Designing a minibinder against a bacterial TIR domain

The target was a toll/interleukin-1 receptor domain-containing protein from the Terrabacteria group: MSPPPKPPDIVEKDFRYDVYISYVDEEPDATWVWDTLLPRLEQAGLRIAVSGDVETPGVARLINIEDGIAQSKRTIVVLSEAYLADNVTEFENVLVQTMGIQEGSYRLLPIKFTPIDPNRLPTRLSMVTTLDLVHPRRAQREFDRLVQALQGPLPRR

The starting design was a 63-residue minibinder: QEADVEVEPDPDRGILEIYLRDNGDVVFSIEVNYDPDDPEYRRKLEEFIEFLRELWERLRRRQ

This is the structural model for those sequences.
């Protein structure tokens, strides 16, 4: 006999934002986030917060990563070689923060939009599944899957 | 008092779901690549699981 399902997750109604986006404020990542990722998420009606110190109307800025993750239903990490060059510790911090939240399952959504040389990635991080937005012919479908994941309830076990 | 680790492959999606349980409750889960044909796959997976256990152990000590 399987254990009973957990009750419906009221935590989704407590989140201030639907998604917090952790990215590095360097090129090409910054341009891609602001010109491609954010407009698509805004078009879907999502409440968005971002890391970093840039003001943009309609997007919340949460400089403190712990607060951004805690206030958001899901966290996107935009993985790239630029991100990993200076931010491996930050990705580990994102993992720790998602573990520290009582309802942390499936809250982390790593994505990539440029190829990452596997030899430059620490072995333990190479296992993480990323939503692959690199391939232009598949990018629209993968964006649709990303939006669906962000709009849906957190998975329950 | 080590967290239990469960793995659940979903080969149709090419992923492996990892669940960390503490005292029967799922405290964390994450999707990783399911690539059993990679000759380094088992080593990478074991390193990743140990990494997750270390992170959880640190967090638990703060509580």
């Amino acid at each position: 006999m399987s254990p009973p399902p957990k009750p419906p997750d009221i935590v989704e109604k407590d989140f201030r934002y639907d998604v917090y986006i952790s990215y590095v404020d360097e090129e090409p990542d910054a341009t891609w986030v602001w010109d491609t990722l954010l407009p698509r998420l805004e078009q879907a009606g999502l409440r968005i917060a971002v890391s970093g110190d840039v003001e943009t109307p309609g997007v919340a800025r949460l400089i403190n990563i712990e607060d951004g993750i805690a206030q958001s239903k899901r966290t996107i990490v935009v993985l790239s070689e630029a991100y990993l060059a200076d931010n491996v510790t930050e990705f580990e911090n994102v993992l720790v923060q998602t573990m520290g939240i009582q309802e942390g399952s499936y809250r982390l959504l790593p994505i990539k939009f440029t190829p990452i040389d596997p030899n430059r990635l620490p072995t333990r991080l190479s296992m993480v599944t990323t939503l692959d937005l690199v391939h232009p012919r598949r990018a629209q479908r993968e964006f649709d899957r990303l939006v669906q994941a962000l709009q849906g309830p957190l998975p329950r076990r | 008092q080590e967290a239990d680790v469960e793995v659940e492959p979903d080969p149709d999606r090419g992923i492996l779901e990892i669940y960390l349980r503490d005292n029967g409750d799922v405290v964390f889960s994450i999707e990783v690549n399911y690539d059993p044909d990679d000759p380094e796959y088992r080593r990478k997976l074991e390193e990743f699981i140990e990494f997750l256990r270390e992170l959880w152990e640190r967090l638990r000590r703060r509580q």

The site comprised a helical stretch of the target around E92 to T98, the loop from M99 to Y106, and the segment from T123 to T129. The binder met it with its third strand and its helix. Every structure and outcome here was computed, and none rests on a binding measurement. Each round mutated the template, meaning the best design so far. Mutations always refer to the binder, and every residue numbered above 63 belongs to the target.

Round 1 combined E8I, F28L, R43A and E46R. On the third strand, F28 rested against target M99, while R43 grazed T123 and the other two had no steady contact. The variant ranked about the same, so the template stayed. L28 still reached M99, suggesting that a smaller hydrophobic side chain could serve there.

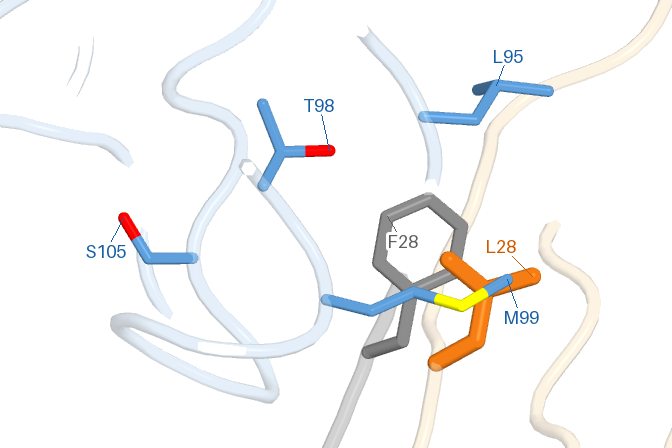
F28L near target L95, T98, M99 and S105, with the old side chain gray, the new one orange and the target's residues blue. Here and below, any dashes link polar atoms that lie close in one sampled model; only those that persist from model to model count as bonds in the text.

Round 2 tried F48N, in the helix, where the phenylalanine lay against target M127 and V128. This design was predicted to bind far more weakly, and it could not be placed reliably on the target. A small polar amide was probably a poor substitute for a ring covering two greasy side chains.

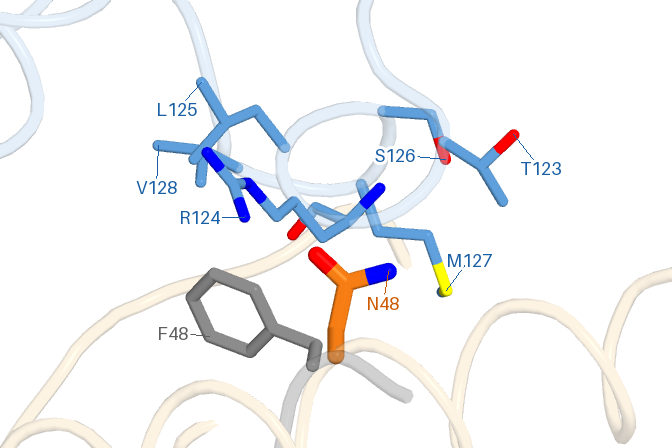
F48N beside target residues T123 to V128.

Round 3 brought E17Q, F28K, N33Q and E47I. F28 touched M99, N33 hydrogen-bonded to M127 and T129, and E17 and E47 brushed Y106 and T123, respectively. The result ranked far worse, with no dependable binding arrangement. A charge beside M99 or a longer amide at 33 might have been responsible, but the mutations were not separated.

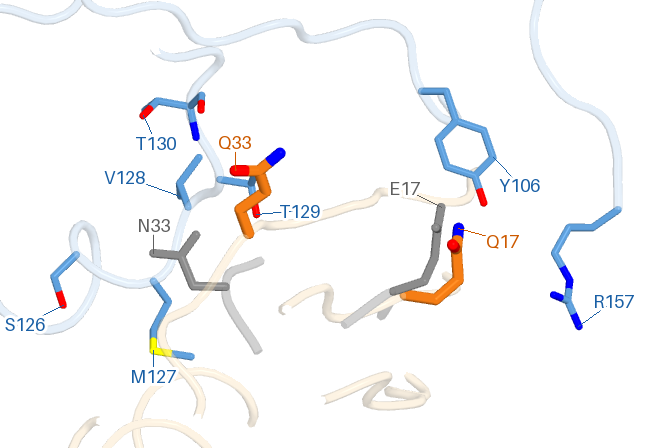
N33Q and E17Q laid onto the template's pose, near target Y106, M127, T129 and R157.

In round 4, L52M replaced a helix leucine that contacted target M99. The prediction was essentially unchanged, and the leucine stayed. Methionine only skimmed M99, so close contact from this position seemed dispensable.

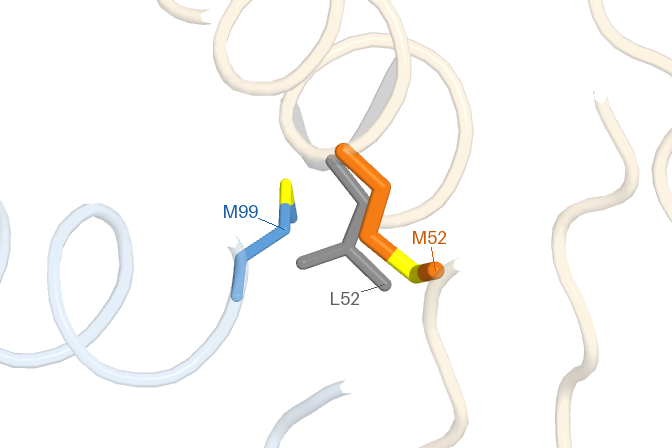
L52M beside target M99.

Round 5 made E31H, N33D, F51D and L59M. The backbones of E31 and N33 paired with target T129 and M127. F51 sat among E92, L95, R124 and L125, and L59 touched M99 and G100. The variant came out behind in the prediction, and its placement was uncertain. One plausible cause was the aspartate at 51, which put a negative charge where a ring had lain against leucines and E92.

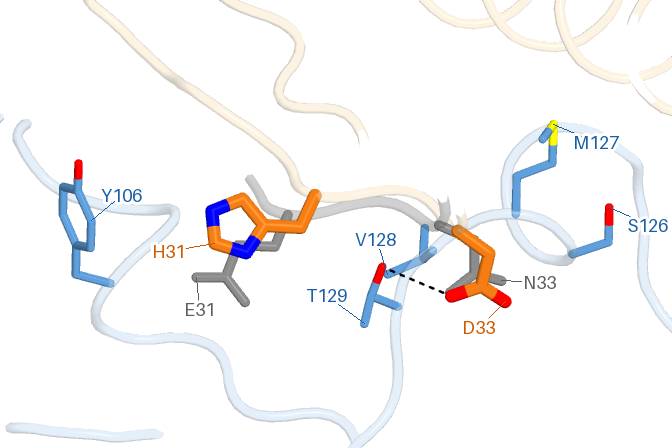
N33D and E31H near target Y106 and S126 to T129.

Round 6 joined E8I, D25R and V32I. Neither E8 nor D25 held the target steadily, whereas V32 leaned on M127 and hydrogen-bonded to T129 through its backbone. This one ranked better, and all three mutations entered the template. I32 kept the valine's contacts, R25 just reached Q102 and E103, and binder I30 and F48 gained contacts with V128 and R124, respectively. A fuller side chain at 32 or a positive charge near E103 may have helped, though neither was tested alone.

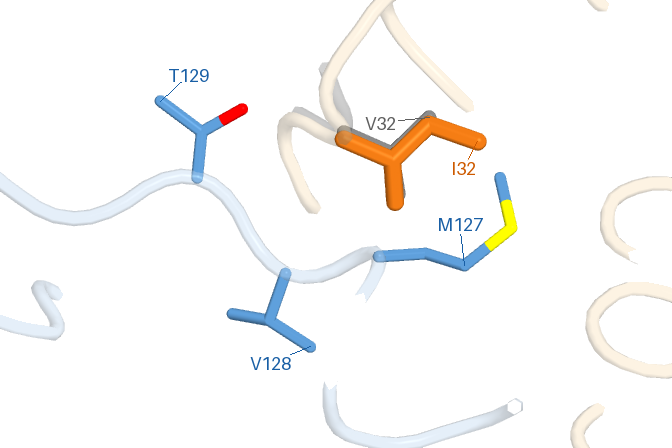
V32I with target M127, V128 and T129.

Round 7 changed that isoleucine, with its contacts to M127 and T129, through I32K. Predicted binding was far weaker, and no trustworthy pose emerged. Lysine could offer the same backbone hydrogen bond, so the likely trouble was its charged side chain in a hydrophobic spot.

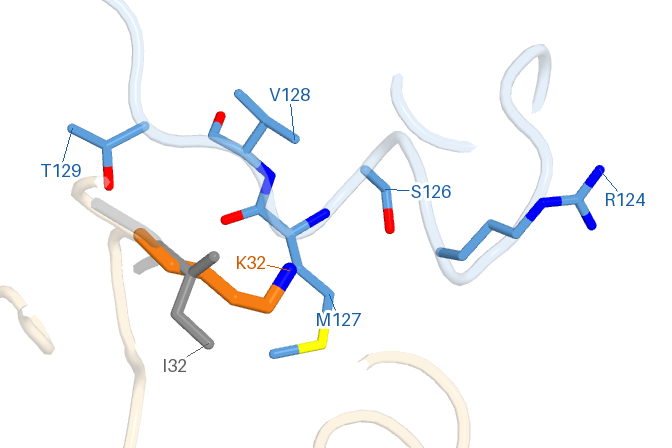
I32K laid onto the template's pose, near target R124 and S126 to T129.

Round 8 tested E31W next door. The glutamate lay against target Y106, and its backbone hydrogen-bonded to T129. The design ranked worse. Tryptophan kept the Y106 contact and the backbone pairing, but some hydrogen bonding to T129 disappeared, as did the contact between binder F48 and R124. The bulky ring may have disturbed how the strand was seated.

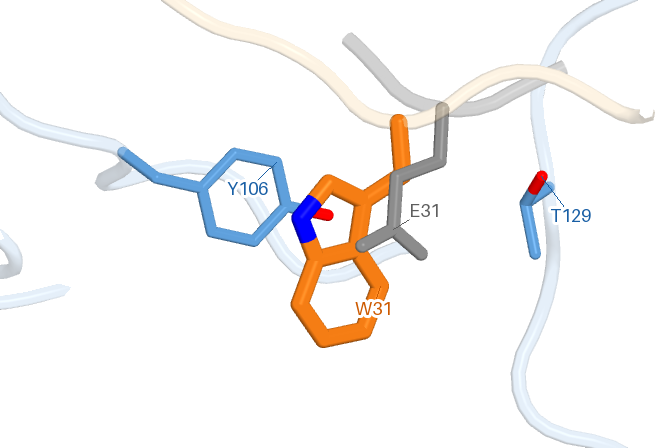
E31W with target Y106 and T129.

Round 9 combined E17Q, I32D and E47N. Here E17 had no steady partner, I32 engaged M127 and T129, and E47 grazed T123. The variant finished far behind in the prediction, without a credible pose. This fitted the idea that position 32 tolerated charge poorly, although the other mutations could have contributed.

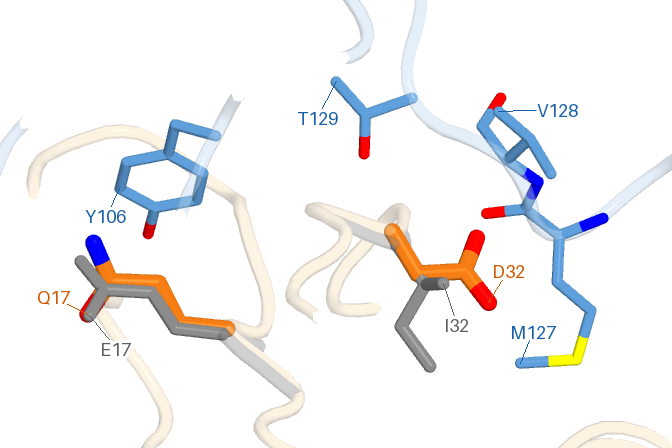
I32D and E17Q laid onto the template's pose, near target Y106 and M127 to T129.

Round 10 made three conservative swaps, I8V, I15L and L45I. I8 had no steady contact, I15 brushed T129, and L45 pressed against M127. Together they ranked worse. L15 met T129 more fully, but I45 hardly reached M127, and binder Y41 lost its contact with it too. Thinner cover over that methionine was a likely cost.

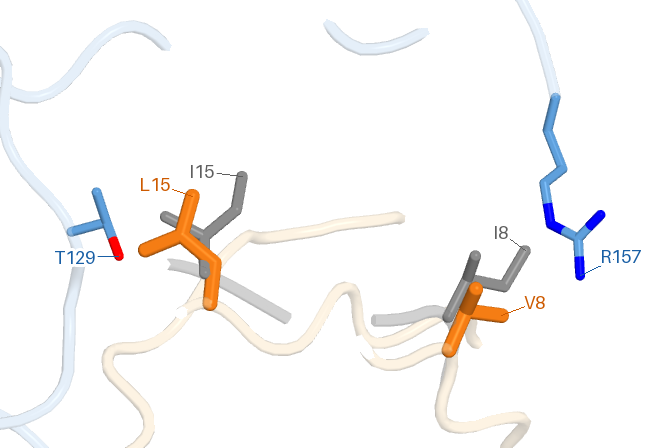
I15L and I8V, with target T129 and R157.

Round 11 introduced S29V, E47D, W56Y and L59Y. S29 hydrogen-bonded to the backbone of Y106, E47 grazed T123, and W56 and L59 both touched M99. This design was predicted to bind far more tightly and became the template, carrying all four. V29 nestled against S105 and Y106, D47 formed a salt bridge with R124, and Y59 covered M99 and G100, while Y56 only skimmed M99. Binder V26 also paired its backbone with G104. A closer fit along the target's loop and the new charge pair may both have mattered, but no single mutation could be credited.

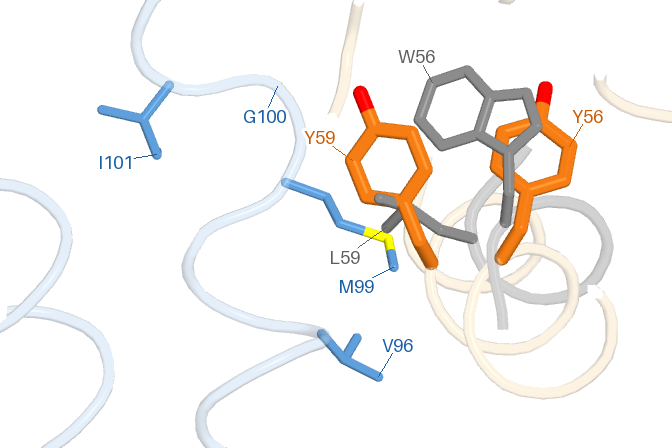
L59Y and W56Y near target V96, M99, G100 and I101.

Round 12 tried Q1G, at a terminus with no steady target contact. The ranking barely moved, and the template was retained. Glycine made no lasting contact either, which probably explained the indifference.

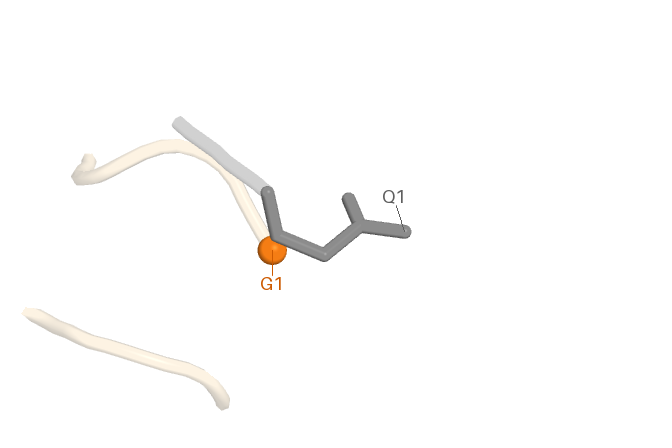
Q1G, with no target residue close enough to be drawn.

Round 13 repeated Q1G alongside I32V and D47E, returning both of those positions to their starting residues. I32 contacted M127 and T129, and D47 was salt-bridged to R124. The combination ranked far worse. V32 kept the same partners, but the longer E47 lay against T123 with no bridge to R124, and binder R25 lost its salt bridge with E103. Since Q1G alone had been neutral, the cause probably lay at 32, 47 or both.

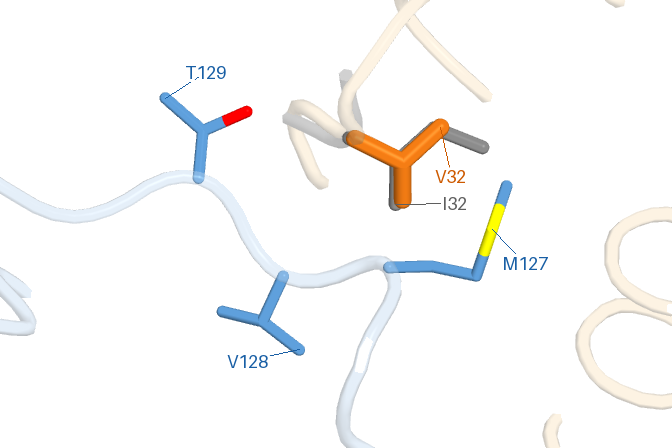
I32V with target M127, V128 and T129.

Round 14 made the single mutation F51W, where the helix faced target E92, L95, R124 and L125. It came out ahead in the prediction and was carried into the template. Tryptophan kept those neighbors and added a hydrogen bond to E92, while binder R62 gained one to N93. The indole seemed well suited to this mixed patch, offering a broad face to the leucines and an NH to the glutamate.

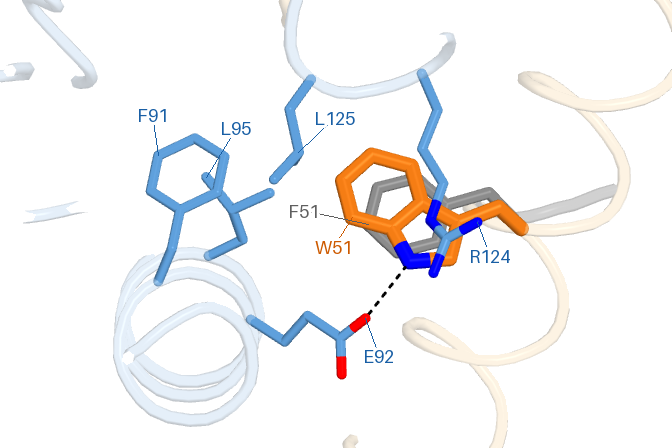
F51W among target F91, E92, L95, R124 and L125.

Round 15 combined N33M, F48Y, L55Y and R58Q. N33 hydrogen-bonded to M127 and T129, and F48 lay on R124, M127 and V128. L55 touched E92, L95 and V96, while R58 contacted V96 and formed a salt bridge with E92. Binding was predicted to be far weaker. The binder shifted, taking M33 over to R145 and L146, leaving Y48 with only glancing contacts and Q58 with no steady ones. Giving up polar anchors on both strand and helix may have let it slide.

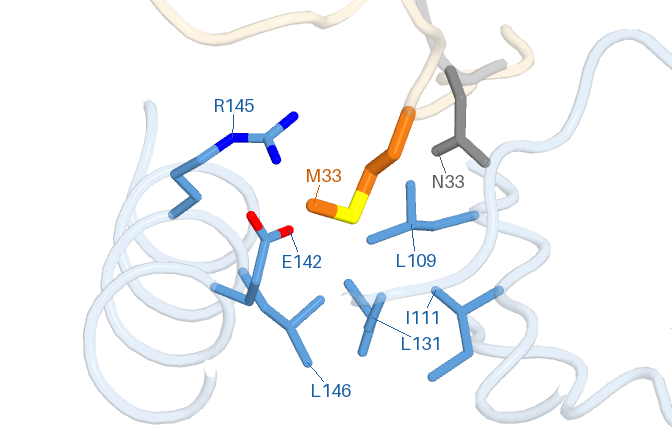
N33M with the old binder laid onto the new pose, near target L109, I111, L131, E142, R145 and L146.

Round 16 altered the third strand with V27R, V29G and I32T. V27 paired its backbone with G100, V29 rested on S105 and Y106, and I32 engaged M127 and T129. The variant ranked far worse. R27 lost the backbone pairing and G29 scarcely reached Y106, although T32 kept its partners. Valine favors an extended strand, so losing it twice, once to flexible glycine, may have loosened this edge.

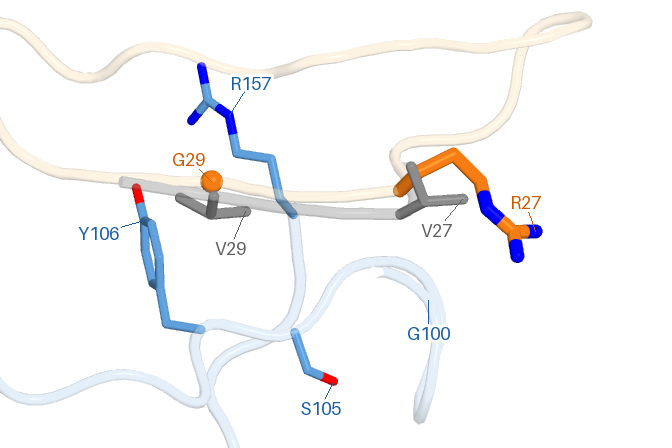
V27R and V29G near target G100, S105, Y106 and R157.

Round 17 brought R25E, E31I, K44M and L55D. R25 was salt-bridged to E103, and E31 to R157, in addition to its contacts with Y106 and T129. K44 lay against T123 and M127, and L55 against E92, L95 and V96. The design fell far behind in the prediction and had no reliable pose. Acids at 25 and 55 would have faced E103 and E92, so repulsion may have compounded the loss of the salt bridges.

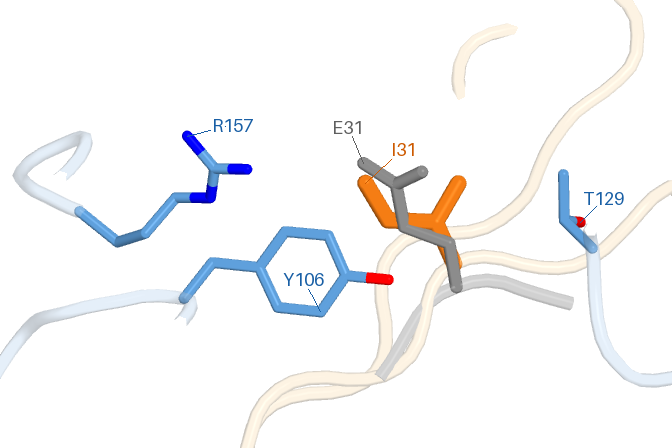
E31I laid onto the template's pose, near target Y106, T129 and R157.

Round 18 tried W51M, replacing the tryptophan that hydrogen-bonded to E92 and also touched L95, R124 and L125. It ranked far worse. Methionine retained R124 and L125 but lost E92 and L95. Being hydrophobic was apparently not enough, and the position seemed to need a ring wide enough to span the patch.

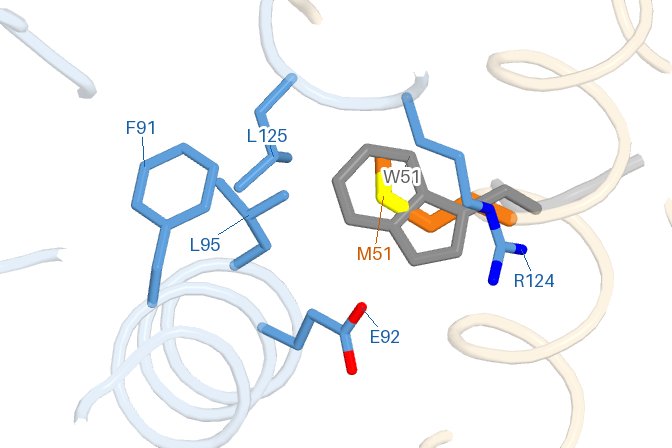
W51M among target F91, E92, L95, R124 and L125.

The best design overall came from round 14 and carried E8I, D25R, S29V, V32I, E47D, F51W, W56Y and L59Y. It ranked far better than the start, with a confidently predicted interface.

Its sequence was: QEADVEVIPDPDRGILEIYLRDNGRVVFVIEINYDPDDPEYRRKLEDFIEWLRELYERYRRRQ

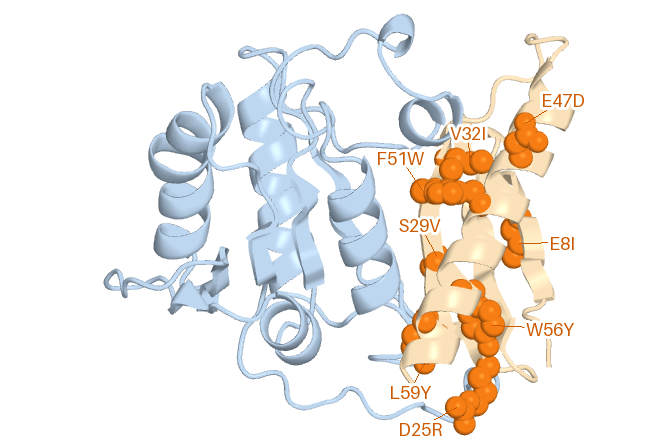
The final complex, with the target pale blue, the binder pale orange and the side chains that differ from the start as orange spheres.

So what did this target want? The predictions favored a binder strand held by backbone hydrogen bonds, from 26 and 27 to target G104 and G100, and from 31 to 33 to T129 and M127. They favored isoleucine at 32 and phenylalanine at 48 over M127, and above all at 51 a broad ring, with tryptophan reaching both E92 and the nearby leucines. Valines at 27 and 29, leucine at 55 and tyrosine at 59 completed the packing, though these were only tested in groups.

Around that core, the preferred designs matched charges, with R25 facing target E103, R58 facing E92, and E17 and E31 facing R157. Aspartate at 47 also belonged to the favored set, although its bridge to R124 was not evident in the final model. The predictions argued against charge at 32, a small polar residue at 48, tryptophan at 31 and methionine at 51, and less directly against acids facing the target's glutamates.